Target, thioredoxin from Diorhovirus: MTVALIRTKGCQGCNIMVDILMQVVKAYAGSSGISFLIFDKTDVPNVILQYLGIKDFPTLVITSFERIVFDEEVVNCTLPKCKGDYFTILEGTQRYVDVTAAIEKYR
Starting binder, a nanobody: QVQLVESGGGLVQAGGSLRLSCAASGFTIDNYVMWWYRQAPGKEREWVAAIYAEDGKTWYADSVKGRFTISRDNAKNTVYLQMNSLKPEDTAVYYCNVNLFLGGLGARQYWGQGTQVTVSA

In silico complex, binder last:
């Protein structure tokens, strides 16, 4: 399972969301199988942002995959594993309890 | 190639201090969160500390707060973990970690090989 926060510079909501994510990291510190990632928008390829429909920041991406990996085949894929693939996209600043609820949905 | 190399581990008595280093190459740490994790024998890997190298903001696990200090030197492309008041339960292999998109469609986790810290009673 992967929990990734995508942020941008000069964003107050992003700074708040980093702090909330770090509280979540503390709560799950002994849990295996959960990876916590933080990226600046500029480090994320635009094709990934477009595929996930990410337009605003901060955005939290939660998935059952061990990592966020896309290739050209995945991005253009029409197979059932591509459709409704296990991504939860939370745009904007989230409450701690909403982040933990979303994580528990995938457990 | 992205590489993380930890150093500074060793054997120390309880109450002692060690300073770990994580030297990064193949990327610049400036805009990334750098992580320290540790793993004791027979236990799952656990988070220890993190630093946002851009502004130097830090976070700590409750078990190390007040005893450990994470810092960075962007000019040396290096992150440090100062460990004070060491306890036997701090015995573990300590790992440095970063996550990057490097010219690809996938994020990758990069880990160093680890440095052993052993705290004797």
């Amino acid at each position: 399972m992967t929990v990734a926060l995508i942020r941008t510079k000069g964003c107050q909501g992003c700074n708040i969301m980093v702090d909330i994510l770090m509280q979540v990291v503390k709560a799950y510190a002994g849990s295996s199988g959960i990876s916590f990632l933080i990226f600046d928008k500029t480090d994320v390829p635009n094709v990934i942002l477009q595929y996930l429909g990410i337009k605003d920041f901060p955005t939290l991406v939660i998935t059952s995959f061990e990592r966020i990996v896309f290739d050209e085949e995945v991005v253009n894929c029409t197979l059932p594993k591509c459709k409704g693939d296990y991504f939860t996209i939370l745009e904007g600043t989230q409450r701690y309890v909403d982040v933990t609820a979303a994580i528990e949905k995938y457990r | 190639q992205v590489q993380l190399v930890e150093s500074g581990g060793g054997l120390v008595q309880a109450g002692g201090s060690l300073r770990l280093s994580c030297a990064a190459s193949g990327f610049t740490i400036d805009n990334y969160v750098m992580w320290w994790y540790r793993q004791a024998p027979g236990k799952e890997r656990e988070w220890v500390a993190a630093i946002y190298a851009e502004d130097g903001k830090t976070w700590y696990a409750d078990s190390v707060k007040g005893r450990f200090t994470i810092s960075r030197d962007n000019a040396k492309n290096t992150v440090y973990l100062q460990m004070n008041s060491l306890k036997p339960e701090d015995t573990a292999v300590y790992y440095c970690n970063v996550n990057l998109f490097l010219g690809g469609l996938g994020a990758r986790q990069y880990w160093g090989q680890g440095t052993q810290v052993t705290v004797s009673a």

The structures and the effects on binding described here were all computed, and none was measured. Residues are numbered sequentially along each chain as shown.

### Mutant 1: V33L and F101Y

This mutant combined V to L at position 33, in CDR1, with F to Y at position 101, in CDR3. The pair was expected to hurt badly. In the starting design, the first reference, V33 touched the target's I38, while F101 lay against F39, D43, V44, P45 and I48. The modelled complex did not settle into a reliable arrangement, so the new contacts could not be read. The added hydroxyl of Y101 may have suited that largely apolar patch poorly, but the two swaps were not separated. The reference was unchanged.

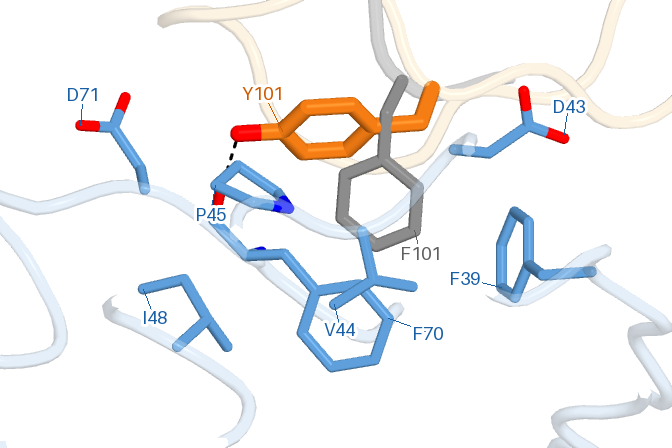
Close-up of F101Y, with the old side chain in gray, the new one in orange and target residues F39, D43, V44, P45, I48, F70 and D71 in blue. The close-ups each come from a single predicted structure, whose polar contacts are dashed; the text follows the consensus of the predictions, so the two can differ.

### Mutant 2: W59K and L105Y

The swaps were W to K at position 59, in CDR2, and L to Y at position 105, in CDR3. Together they were expected to hurt, again by a large margin. W59 had packed against the target's V18 and M22 and hydrogen-bonded to D19. L105 had paired backbone to backbone with F70 and rested on it. No trustworthy placement emerged for either new residue. Lysine cannot replace the broad apolar face of tryptophan, which may be part of the reason, though Y105 could have contributed too. The reference stayed as it was.

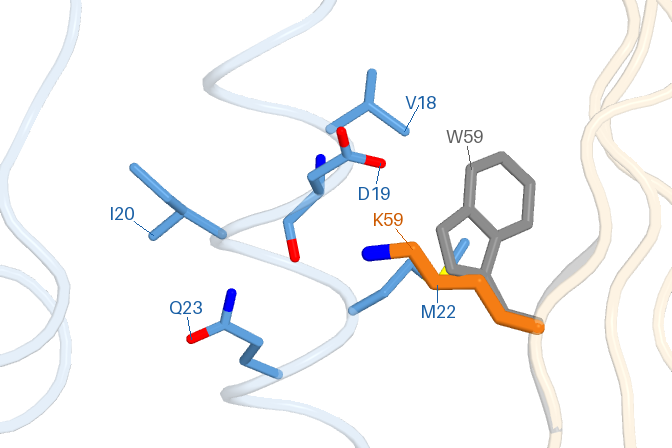
Close-up of W59K, laid onto the earlier design's pose, with target residues V18, D19, I20, M22 and Q23.

### Mutant 3: L105V

Here the only swap was L to V at position 105, in CDR3. It was expected to make little difference. The smaller V105 lost both the backbone pairing and the packing with the target's F70, and touched E72 instead. Elsewhere, the binder's W47 gained contact with M22, which may have offset some of the loss. The reference was kept.

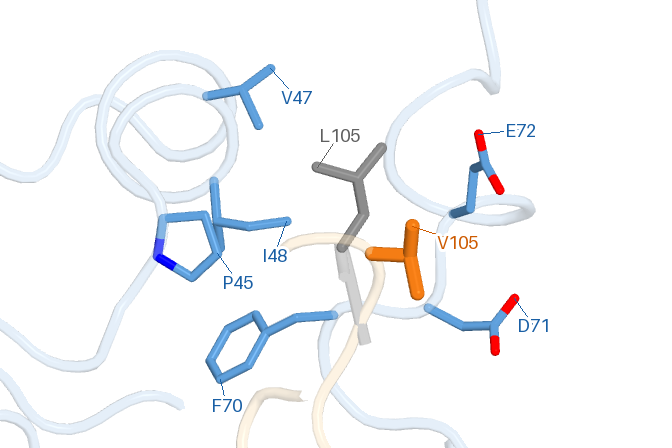
Close-up of L105V, with target residues P45, V47, I48, F70, D71 and E72.

### Mutant 4: Y32K

Position 32, in CDR1, went from Y to K. The swap was expected to help, and it was carried forward into a new reference. Y32 had packed against the target's D43; K32 kept that contact and added a salt bridge. Opposite charges are a likely reason for the gain. Other contacts shifted too: N31 exchanged a hydrogen bond with K9 for one with T42, W47 reached M22, and Y52 bonded to D40, while W35 lost V25 and E44 lost its bond to S32.

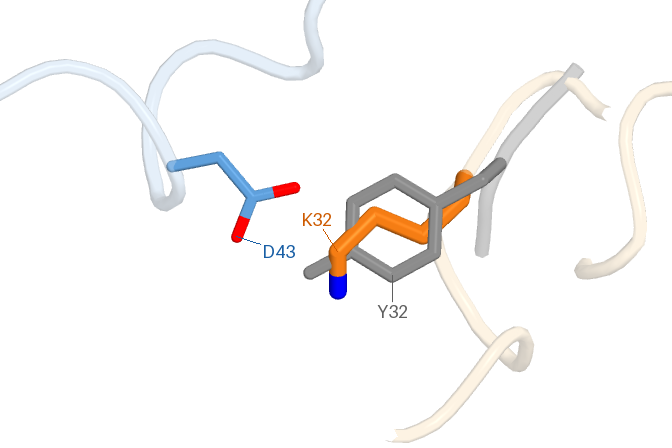
Close-up of Y32K, with target residue D43.

### Mutant 5: V33L and L100R

Built on the K32 reference, this mutant carried V to L at position 33, in CDR1, and L to R at position 100, in CDR3. The pair was expected to hurt. L33 touched more of the target than V33 had, reaching R7, F39 and D40 as well as I38. R100, like L100 before it, made only marginal contact, near F39 and now D43. Meanwhile W59 lost D19 and M22, and D62 lost its salt bridge with K26. Those losses may have outweighed the local gains, but neither swap could be blamed alone. The reference did not change.

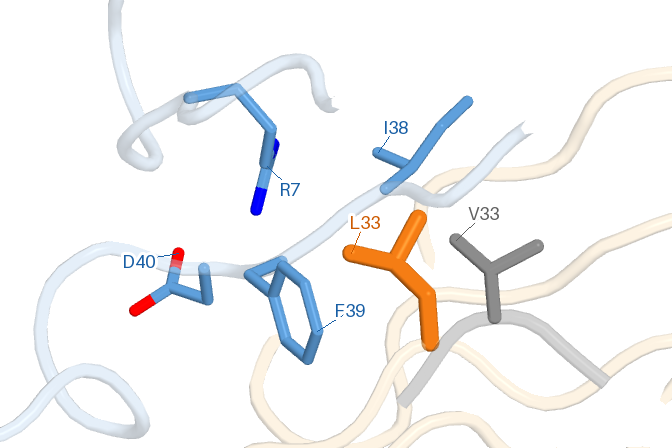
Close-up of V33L, with target residues R7, I38, F39 and D40.

### Mutant 6: L105F

Position 105, in CDR3, was tried again, this time as L to F. The swap was expected to hurt. F105 left the target's F70, giving up the backbone pairing, and lay against V47, I48 and E72. The binder's F101 also lost its contact with I68. V105 had given up F70 as well, at little predicted cost, so that loss alone does not explain the result; the bulk of the ring may have mattered. The reference stood.

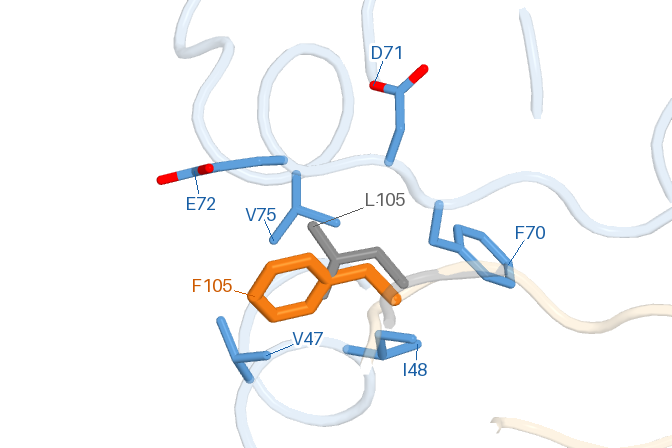
Close-up of L105F, with target residues V47, I48, F70, D71, E72 and V75.

### Mutant 7: E54K

In CDR2, position 54 went from E to K, reversing its charge. Binding was expected to stay about the same. E54 had packed against the target's K9. K54 remained there, beside a like charge, but formed a salt bridge with D40, which may have balanced the cost. Y52 also gained a hydrogen bond to the backbone of K9 and packing on D40. The reference was retained.

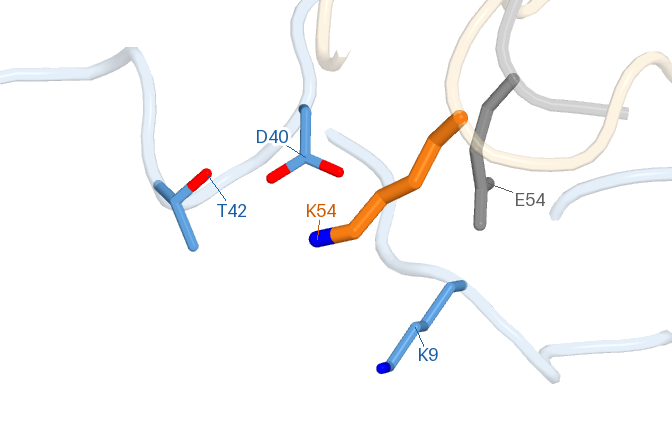
Close-up of E54K, with target residues K9, D40 and T42.

### Mutant 8: K57W and A107S

K to W at position 57, in CDR2, was joined by A to S at position 107, in CDR3. The pair was expected to leave binding roughly level. K57 had no lasting contact in this reference, and W57 found the target's N15. S107 kept the packing on F39 and the backbone pairing with I68. Its backbone also bonded to R67, and its side chain to the backbone of I68. Against that, Q109 lost its hydrogen bond to S35, so gains and losses may have cancelled. Neither swap was carried forward.

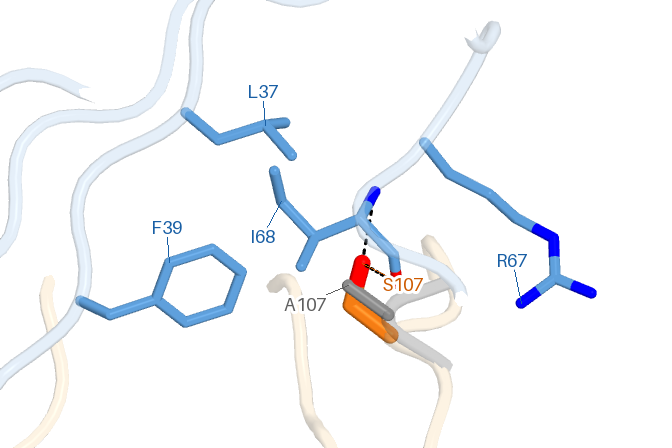
Close-up of A107S, with target residues L37, F39, R67 and I68.

### Mutant 9: V33Y and G106S

The swaps were V to Y at position 33, in CDR1, and G to S at position 106, in CDR3. Together they were expected to help, and both went into a new reference alongside K32. V33 had touched only the target's I38. Y33 kept that contact, added packing on R7 and V18, and hydrogen-bonded to R7. S106 packed on V69, where G106 had made only slight contact with I68 and V69. An aromatic ring with a polar group plausibly suits this mixed surface, but the share owed to each swap is unknown. Y52 lost its packing on R7.

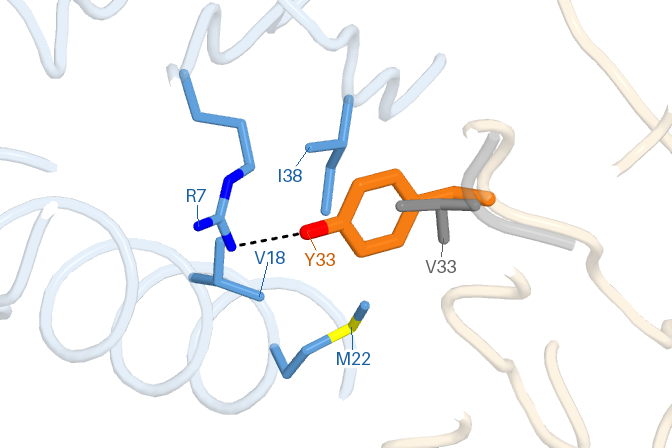
Close-up of V33Y, with target residues R7, V18, M22 and I38.

### Mutant 10: Y33D and L100F

This mutant placed D at position 33, in CDR1, instead of Y, and F at position 100, in CDR3, instead of L. A large loss was expected. D33 formed a salt bridge with the target's R7 but gave up the packing on R7, V18 and I38. F100 still only grazed F39. K32 also lost its packing on D43, and N31 its hydrogen bond there. The lost aromatic surface may have cost more than the new charge pair returned. The reference was not replaced.

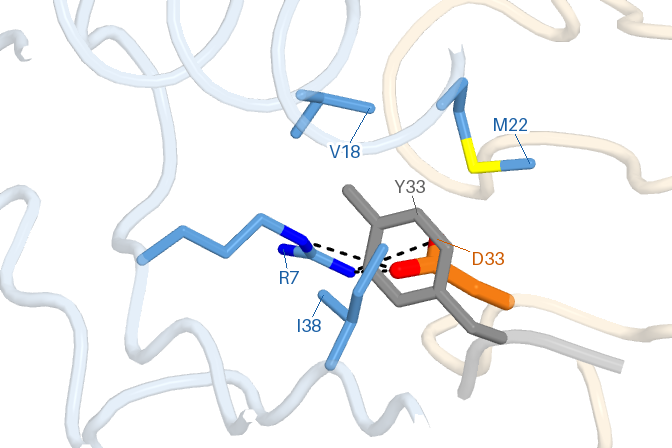
Close-up of Y33D in the mutant that also carried L100F, with target residues R7, V18, M22 and I38.

### Mutant 11: W35P and L100E

Position 35, in CDR1, went from W to P, and position 100, in CDR3, from L to E. The pair was expected to hurt badly. W35 had packed on the target's M22 and I38; P35 held no steady contact. E100 sat near D43, a like charge. K57 also lost its salt bridge with D19. Losing the large apolar side chain at 35 is a likely contributor, though E100 may have added to the damage. The reference remained in place.

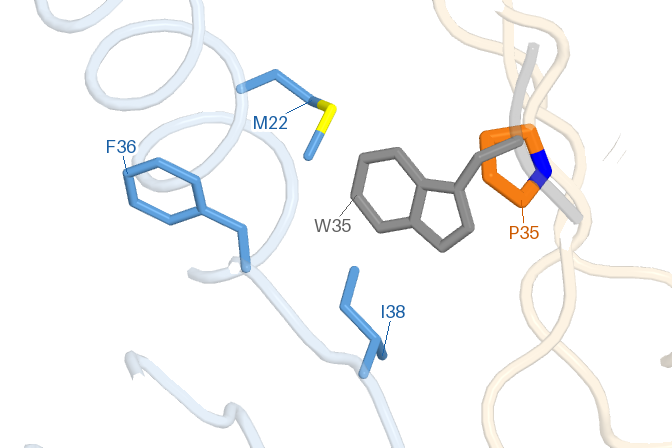
Close-up of W35P, with target residues M22, F36 and I38.

### Mutant 12: Y33D

Y to D at position 33, in CDR1, was now tested by itself. It was still expected to hurt by a large margin, so this swap was costly without any change at position 100. D33 again formed a salt bridge with the target's R7, and this time it kept contact with I38. Y52 moved onto R7 and V18, yet that did not rescue the mutant. The small, charged side chain probably could not replace the tyrosine's aromatic packing. The reference held.

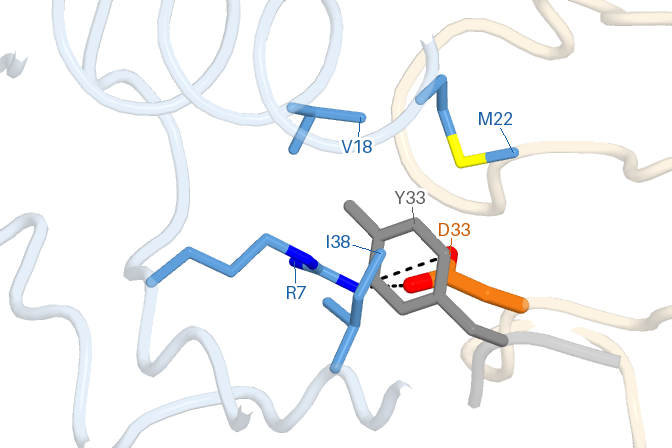
Close-up of Y33D as a single swap, with target residues R7, V18, M22 and I38.

### Mutant 13: N31R and A50Y

The swaps were N to R at position 31, in CDR1, and A to Y at position 50, in CDR2. The combination was expected to hurt greatly. N31 had hydrogen-bonded to the target's T42 and D43. R31 instead made a salt bridge with D40, but sat close to the like-charged K9. Y50 packed on V18 and M22, where A50 had made only slight contact with M22. Y33 lost V18, W47 lost K26 and Q109 lost S35. Crowding by the much larger Y50 is one possible cause. The reference was unaltered.

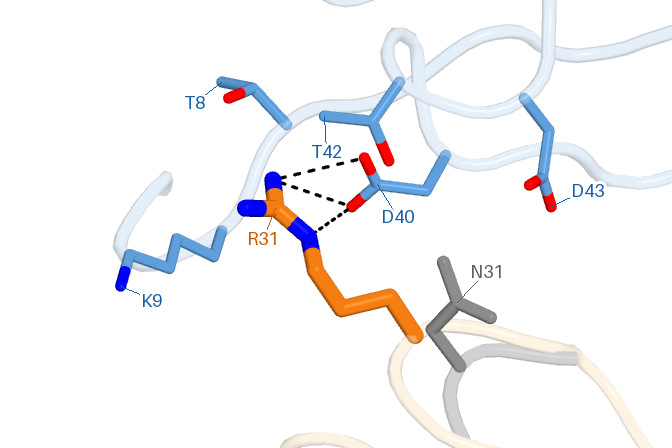
Close-up of N31R in the mutant that also carried A50Y, with target residues T8, K9, D40, T42 and D43.

### Mutant 14: N99P

Position 99, in CDR3, went from N to P. Little change was expected. P99 packed on the target's L37 and F39 just as N99 had, and Q109 gained contact with L37. The preserved packing fits the neutral result. The swap was not adopted.

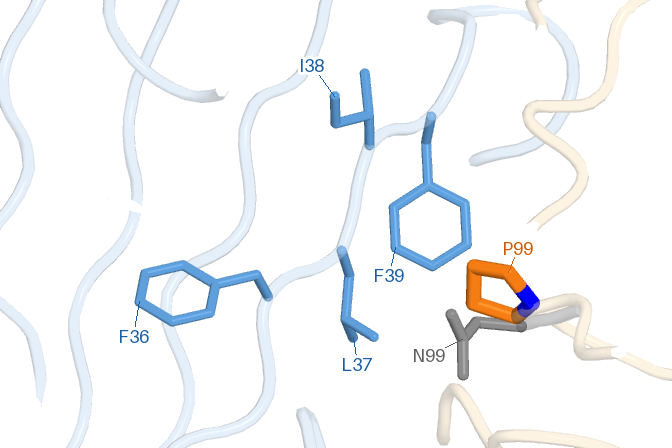
Close-up of N99P, with target residues F36, L37, I38 and F39.

### Mutant 15: N31R and S106W

N to R at position 31, in CDR1, returned, now with S to W at position 106, in CDR3. Binding was expected to be about equal to the reference. R31 kept the hydrogen bond to the target's T42, formed a salt bridge with D43 and packed on K9 and D40. W106 kept V69 and added R67. Arginine at 31 was therefore not ruinous in every setting, which points some suspicion at A50Y in the earlier pair. The reference was kept.

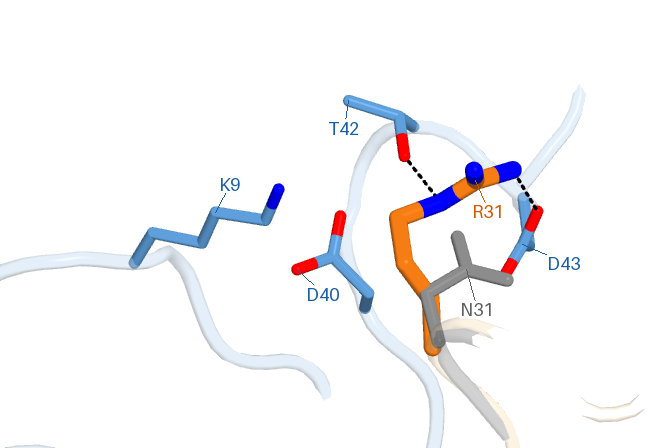
Close-up of N31R in the mutant that also carried S106W, with target residues K9, D40, T42 and D43.

### Mutant 16: E54Y and Q109N

This mutant had E to Y at position 54, in CDR2, and Q to N at position 109, in CDR3. No real change was expected. Y54 still packed on the target's K9 but lost the salt bridge E54 had made there. The shorter N109 only brushed S35, losing a hydrogen bond. Y52 gained packing on R7, perhaps a partial offset. Neither swap was carried forward.

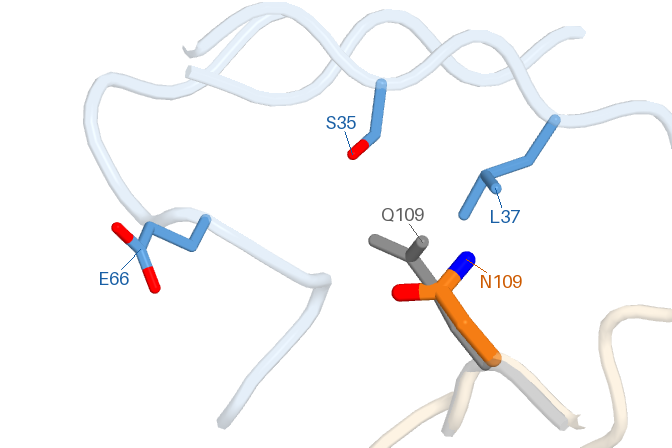
Close-up of Q109N, with target residues S35, L37 and E66.

### Mutant 17: N31S

Position 31, in CDR1, went from N to S. The swap was expected to be close to neutral. S31 kept the hydrogen bond to the target's D43 but lost the one to T42, while Y52 gained packing on R7. A small polar side chain apparently sufficed here. The reference was left unchanged.

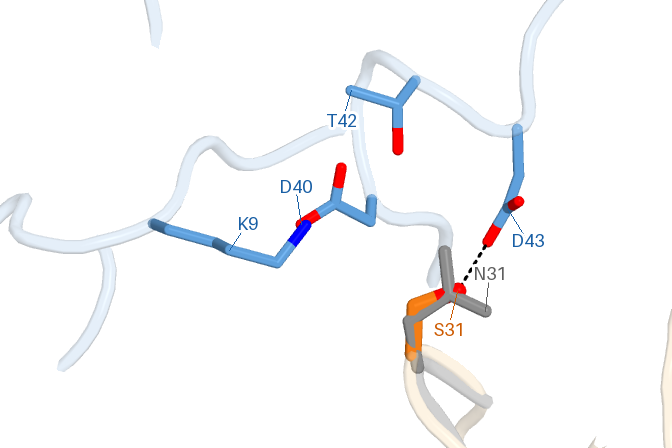
Close-up of N31S, with target residues K9, D40, T42 and D43.

### The final design

The best design was the reference set by Mutant 9, carrying Y32K, V33Y and G106S. It was expected to bind far better than the starting nanobody.

Final binder: QVQLVESGGGLVQAGGSLRLSCAASGFTIDNKYMWWYRQAPGKEREWVAAIYAEDGKTWYADSVKGRFTISRDNAKNTVYLQMNSLKPEDTAVYYCNVNLFLGGLSARQYWGQGTQVTVSA

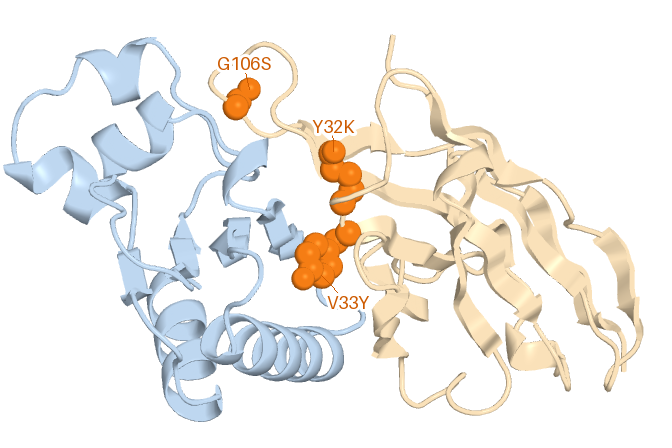
The whole final complex, with the target in pale blue, the binder in pale orange and the side chains that differ from the start as orange spheres.

### What this target wants from a binder

The predictions favor a broad aromatic and apolar core with charged residues matched around it. At 33, tyrosine suits R7, V18 and I38; aspartate should be avoided even though it can pair with R7. Leucine there remains uncertain, having been tried only in pairs. W35 and W59 cover M22 with large apolar surfaces, and F101 fills the patch around F39, V44, P45 and I48. Keeping all three is prudent, though their replacements were never tested alone.

At 32, lysine answers D43. Position 31 accepts small polar residues, and arginine in some company. Position 54 tolerates either charge, and apparently tyrosine. At 105, leucine or valine is preferable to phenylalanine. Proline is acceptable at 99, and serine at 106 came with a gain whose source was not isolated. Position 100 offers little contact, and no swap there came with a benefit. The wider caution is that one new salt bridge does not make up for lost packing in the core.